# Mutations in a minibinder against a bacterial transcriptional regulator

The target is a bacterial transcriptional regulator, or possibly one domain of it.

Target sequence: MYETSIFTKLLRNYLSDEEYCGLQTYLLQKPDAGDLIKGSGGVRKVRWASAGTGKSGGLRVIYYWKKSDHEIWMLTLYSKSERASIPGHTLKQIAEAIKNG

Starting binder sequence: SKYTKAERDIRLNLIVELILLKLRKPLKKGNYKKAKKIIKKQLKEHKKELIKDFGFSEKDFEKIEEILDNPEAFKKLIAIAKSILKKDFGVDFN

A model of the two together, with the target as the first chain:
Amino acid sequence: MYETSIFTKLLRNYLSDEEYCGLQTYLLQKPDAGDLIKGSGGVRKVRWASAGTGKSGGLRVIYYWKKSDHEIWMLTLYSKSERASIPGHTLKQIAEAIKNG
Amino acid sequence: SKYTKAERDIRLNLIVELILLKLRKPLKKGNYKKAKKIIKKQLKEHKKELIKDFGFSEKDFEKIEEILDNPEAFKKLIAIAKSILKKDFGVDFN
Repeated sequence: MYETSIFTKLLRNYLSDEEYCGLQTYLLQKPDAGDLIKGSGGVRKVRWASAGTGKSGGLRVIYYWKKSDHEIWMLTLYSKSERASIPGHTLKQIAEAIKNG
Repeated sequence: SKYTKAERDIRLNLIVELILLKLRKPLKKGNYKKAKKIIKKQLKEHKKELIKDFGFSEKDFEKIEEILDNPEAFKKLIAIAKSILKKDFGVDFN
């Protein structure tokens, strides 16, 4: 499992090590759990609890599953309250670079 | 601007990560001329967005070009890029 530097930096604001271990285990077992982002070339978004049991607005975890190599690439994350929108064309370029490299 | 600070930070870092990902193959092969060409192409392709959305100036691009054209500065930039690629993506540069 690979992490971008931005993912690692943001992760510290939202998840404990134990909570992140749960996310990693979940995606390793169900790499297709996240919804495909339209126009992204296969990048996925999965919702995840950010704090406390079942009461948060949640996180959005942006990742790419490279099936051919059995790799999960953690690209970025943001909370629901941040309302971040990442252009699908940027994600598509990243997915193509991962796939072709 | 039409983006929040958080959106801008994420988008800028994803552009940087994209450039680094495109450098994997040429850097593994030691093709530093191709690496420089890729960096210049990516800067050109994103220039309008970097100025409009991220506060870059023409002088910033001139400074970047000076780094790319200075052999010692370019060598340091490549060392940094290799370090990040190894750390983030496990790329081996043997």

All structures and outcomes described here are computed predictions rather than measurements, and real binding may differ.

## 1. Variant D88H

In helix 4 of the starting binder, D88 lies against target T4 and S5 and hydrogen-bonds to the backbone and side chain of S5. Mutation to histidine is predicted to improve binding, and this variant becomes the parent. H88 hydrogen-bonds to the backbone of target E3 and extends to T8, while binder E17 picks up the bond to the S5 side chain. The gain may reflect this wider rearrangement as much as the histidine itself.

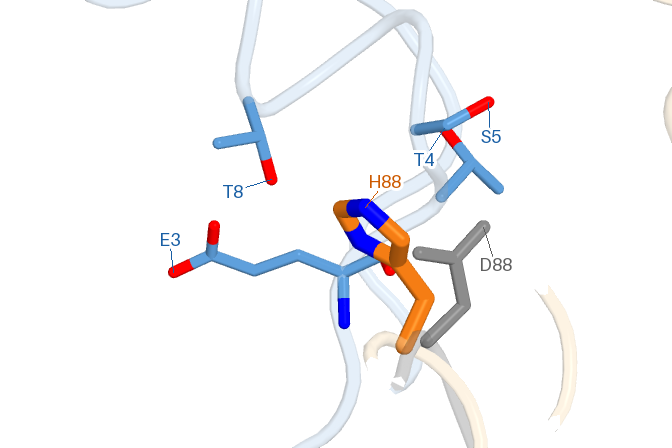
D88H beside target E3, T4, S5 and T8, with the old side chain gray, the new one orange and target residues blue. The close-ups each come from a single predicted structure, whose polar contacts are dashed; a bond that most other predictions lack is treated as absent in the text.

## 2. Variant E17Y

Tyrosine replaces E17 of binder helix 1, which touches target T4 and I6 and hydrogen-bonds to S5 and the I6 backbone. Predicted affinity falls sharply. The binder can no longer be placed reliably, so its new contacts are unknown. A bulky ring probably cannot reproduce the hydrogen bonds of a carboxylate.

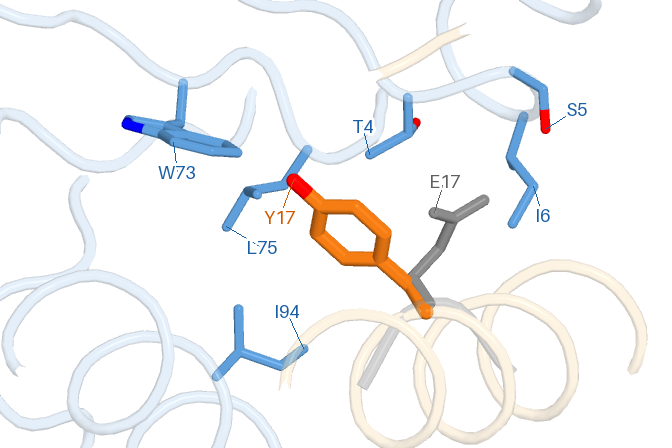
E17Y with target T4, S5, I6 and W73.

## 3. Variant I10E

I10, in binder helix 1, rests against target Y78 and I86. Glutamate here is predicted to be very harmful. E10 forms a hydrogen bond with target T76 and a salt bridge with R83, while binder E7 loses its bond to the target S85 backbone. The new polar contacts may not repay the cost of stripping water from a charge in partly nonpolar surroundings.

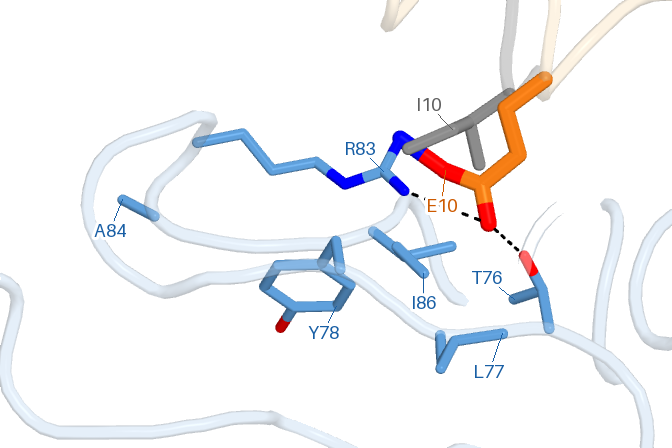
I10E among target T76, Y78, R83 and I86.

## 4. Variant F89R

This mutation puts arginine in place of F89, a binder helix 4 residue that contacts target T4 and W73. The variant comes out far behind in the prediction. R89 engages target E3 through a salt bridge and a backbone hydrogen bond but leaves T4 and W73. The ion pair appears to be a poor substitute for the fit of the phenyl ring.

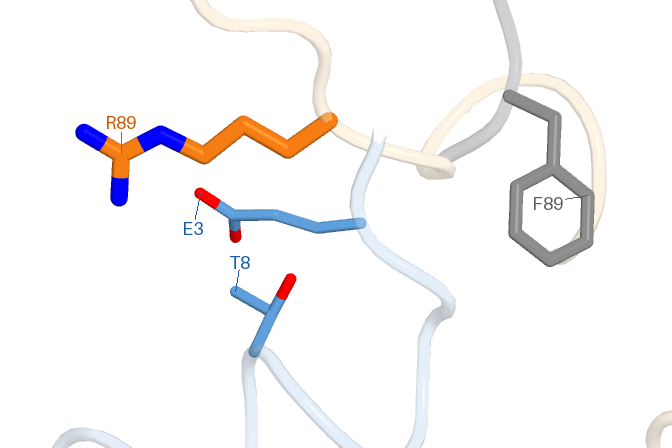
F89R near target E3 and T8, with the old binder superimposed on the new pose.

## 5. Variant R24M

R24 in binder helix 1 hydrogen-bonds to the backbone of target A97 and touches G101. With methionine in its place, predicted affinity falls. M24 only grazes target W73. Its side chain cannot donate a hydrogen bond, so losing the link to the end of the target's last helix is a likely cause.

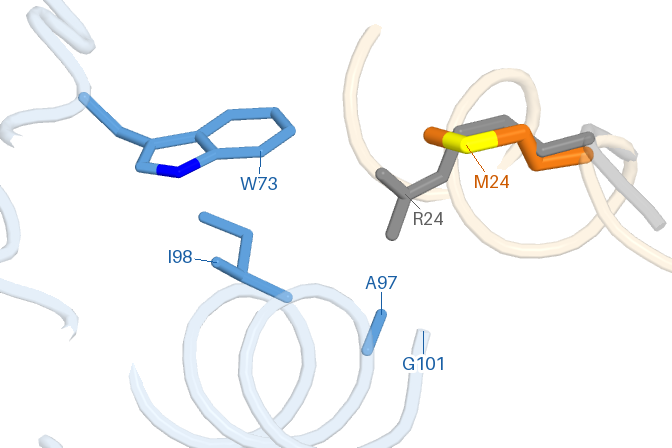
R24M with target W73, A97, I98 and G101.

## 6. Variant E7Y and F89W

Two binder residues change together. E7 (helix 1), which touches target A84 and hydrogen-bonds to the S85 backbone, becomes tyrosine, and F89 (helix 4), which meets target T4 and W73, becomes tryptophan. The pair is predicted to impair binding severely. No dependable arrangement of the complex emerges, and this variant alone cannot apportion the loss between the mutations.

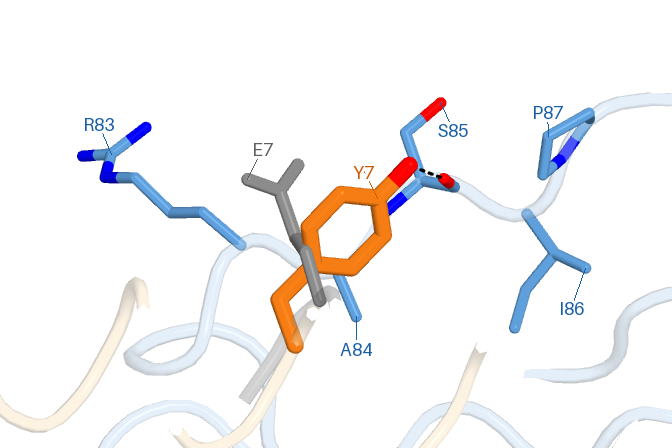
E7Y alongside target R83, A84, S85, I86 and P87.

## 7. Variant L21I

Binder L21, in helix 1, sits against target W73 and I98. With isoleucine there, predicted affinity rises, and L21I joins D88H in the parent. I21 keeps both contacts and adds target A97. Elsewhere, binder R24 reaches target W73, binder F89 reaches target Y2, and binder E7 gains a hydrogen bond to target S85. Branching closer to the backbone may fit this hydrophobic patch more snugly.

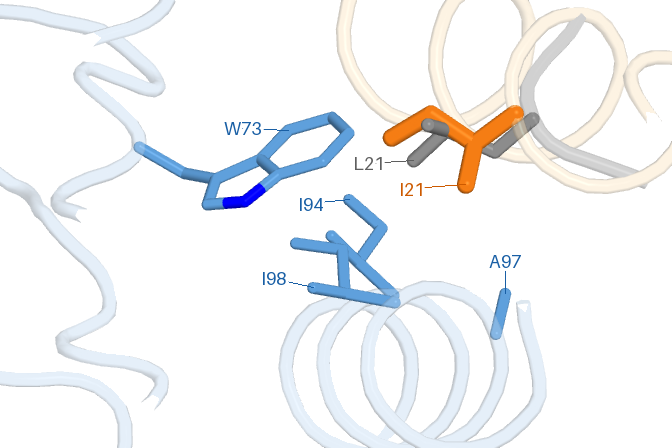
L21I among target W73, I94, A97 and I98.

## 8. Variant F89I

Binder F89 now contacts target Y2, T4 and W73. Its mutation to isoleucine is predicted to be strongly harmful. I89 retains only W73, and the neighbouring binder H88 loses its hold on target E3 and T4. Hydrophobicity alone seems insufficient, perhaps because a shorter, branched side chain cannot span the surface covered by a flat ring.

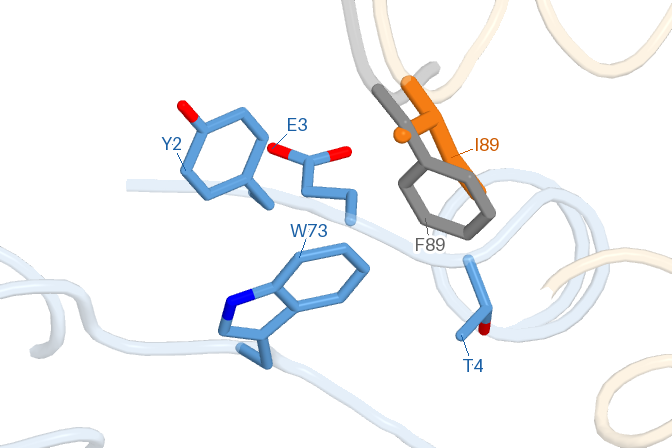
F89I with target Y2, E3, T4 and W73.

## 9. Variant H88D

Binder H88, which hydrogen-bonds to the target E3 backbone and touches T4, S5 and T8, reverts to aspartate. The reversion is predicted to be harmless but brings no gain, so the parent keeps histidine. D88 recovers its bonds to target S5, while binder E17 loses those to the S5 side chain and I6 backbone. The two networks may roughly balance here, suggesting that histidine's earlier advantage depends on context.

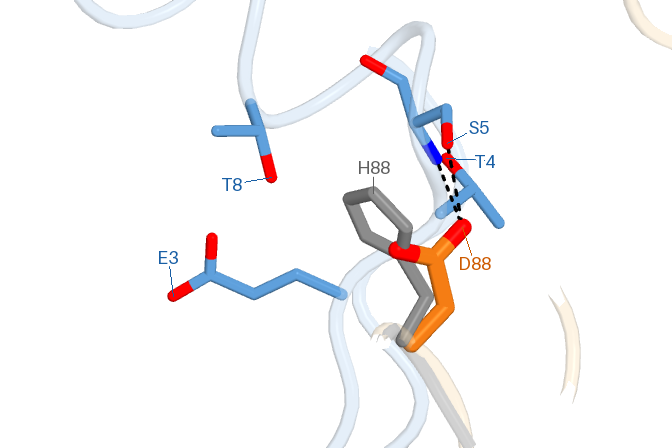
H88D beside target E3, T4, S5 and T8.

## 10. Variant N13Y

N13 of binder helix 1, which leans on target I6, is changed to tyrosine. Predicted affinity falls steeply. Y13 still touches I6, but binder A6, E7 and I10 lose contacts with target E82, S85 and Y78, respectively. The local contact does not explain the result, although the larger ring may displace the start of the helix.

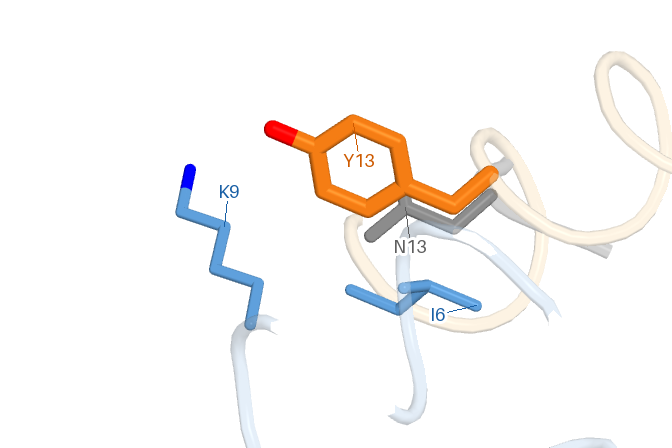
N13Y next to target I6 and K9.

## 11. Variant L14H

Histidine is substituted for L14, a binder helix 1 residue in contact with target P87, L91 and I94. In the prediction this variant comes out far behind the parent. Its position on the target is too uncertain for contacts to be assigned. A polar imidazole is probably ill suited to the nonpolar surface that leucine covers.

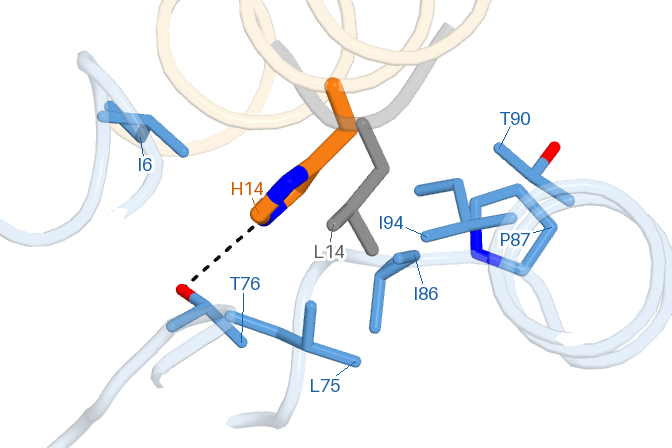
L14H amid target I6, I86, P87, T90 and I94.

## 12. Variant F89W

Binder F89, lying against target Y2, T4 and W73, becomes tryptophan, this time as a single mutation. The change is predicted to impair binding greatly. W89 meets the same residues, yet binder A6 parts from target E82, and binder E7 and E17 lose hydrogen bonds to target S85 and I6, respectively. The larger ring may shift how the binder sits. F89W could thus account for the loss in variant 6, leaving the effect of E7Y unknown.

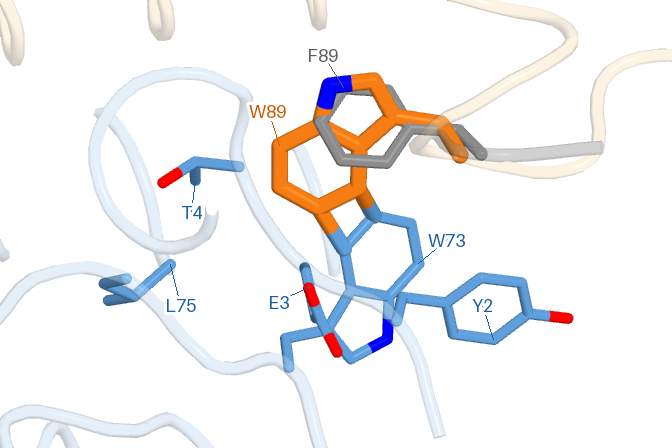
F89W with target Y2, T4, W73 and L75.

## 13. Variant I10L

In the current parent, binder I10 touches only target Y78. Leucine leaves predicted affinity about level and is not carried forward. L10 contacts target T76 instead, and binder E7 loses a hydrogen bond to target S85. Taken with I10E, this suggests that nonpolar character matters more here than exact shape.

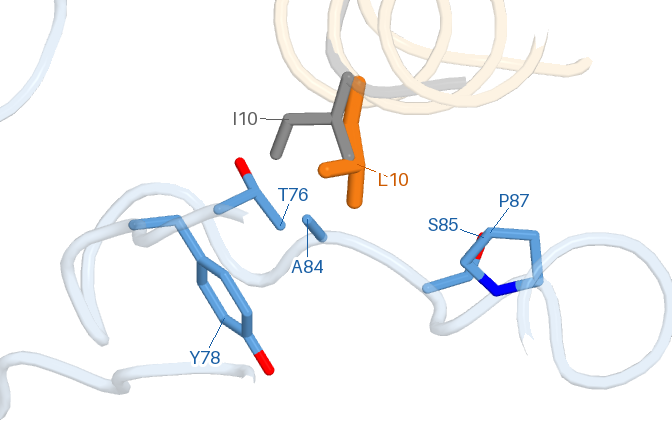
I10L near target T76, Y78, A84 and S85.

## 14. Variant I10V and E17D

Two side chains in binder helix 1 are shortened. I10, which touches target Y78, becomes valine, and E17, which contacts target T4 and hydrogen-bonds to S5 and I6, becomes aspartate. The combination is predicted to be helpful, and both mutations enter the parent.

V10 lies against target I6 and L10, and D17 preserves the glutamate's hydrogen bonds. Binder L14 gains contact with target I6, and binder R11 takes over from E7 in bonding to the target S85 backbone. The shorter side chains may let the helix settle closer to target I6, but neither mutation can be credited alone.

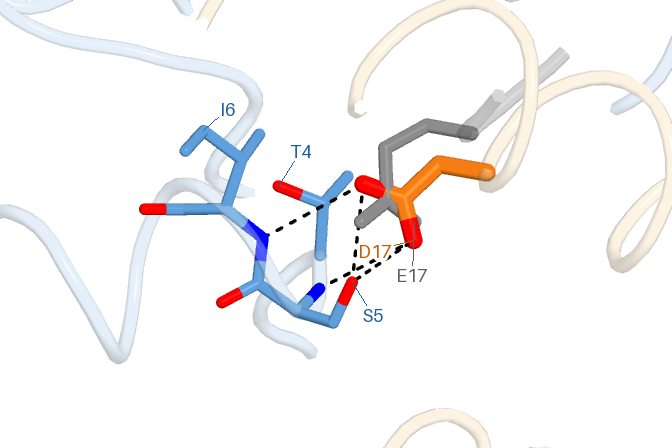
E17D beside target T4, S5 and I6.

## 15. Variant E45A

E45, in binder helix 2, makes only marginal contact with target Q93. Truncation to alanine is predicted to be harmless, without benefit, and the parent is retained. A45 has no persistent contact with the target, consistent with a position at the fringe of the interface.

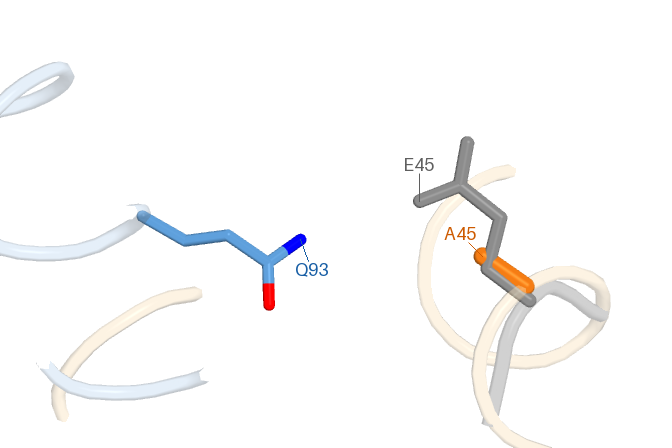
E45A with target Q93.

## 16. Variant D9W

D9 of binder helix 1 forms a salt bridge with target K9. The tryptophan variant comes out about even in the prediction, so aspartate stays. W9 rests on target I6 and K9, and binder N13 gains a hydrogen bond to that lysine. These contacts plausibly offset the lost ion pair.

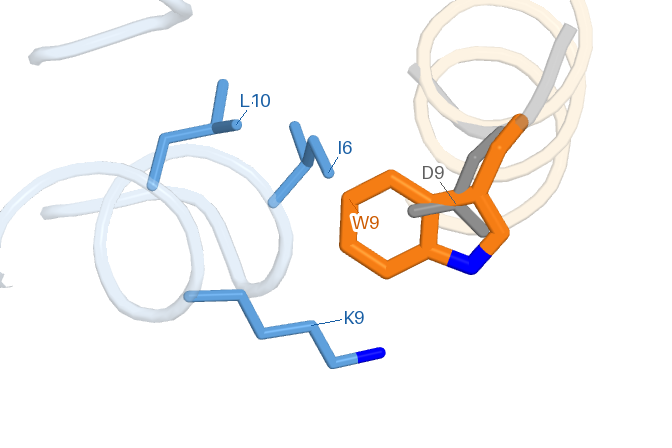
D9W near target I6, K9 and L10.

## Final design and what the predictions favor

The best design overall is variant 14, which carries I10V, E17D, L21I and D88H. It comes out far ahead of the starting binder in the prediction, with a confidently modelled interface.

Final binder sequence: SKYTKAERDVRLNLIVDLILIKLRKPLKKGNYKKAKKIIKKQLKEHKKELIKDFGFSEKDFEKIEEILDNPEAFKKLIAIAKSILKKHFGVDFN

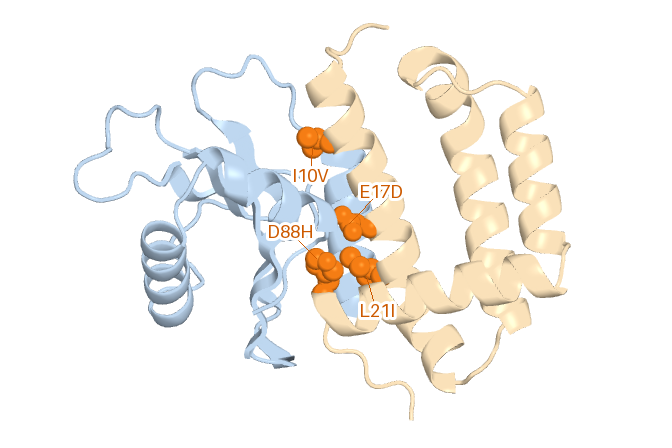
The whole final complex, with the target pale blue, the binder pale orange and side chains that differ from the start shown as orange spheres.

The predictions favor a binder whose helix 1 presents a stripe of aliphatic side chains. Binder V10, L14, L18 and I21 together cover target I6, L10, W73, I94, A97 and I98. Isoleucine is preferred to leucine at position 21, whereas position 10 accepts either, or valine in the company of D17.

Hydrogen bonds to the target backbone flank this stripe. The favored residues are a carboxylate at binder position 17, directed at target S5 and I6, and arginine at 24, directed at target A97. Binder R11 and K25 make further backbone bonds, although neither is varied here. In helix 4, position 89 favors phenylalanine against target T4 and W73, while position 88 accommodates histidine or, in the L21I background, aspartate. Positions 9 and 45 tolerate the replacements tried.

The predictions argue against glutamate at binder position 10, histidine at 14, tyrosine at 13 or 17, methionine at 24, and arginine, isoleucine or tryptophan at 89. On this target they favor compact nonpolar contacts and preserved backbone hydrogen bonds over added bulk or salt bridges gained at the expense of hydrophobic packing.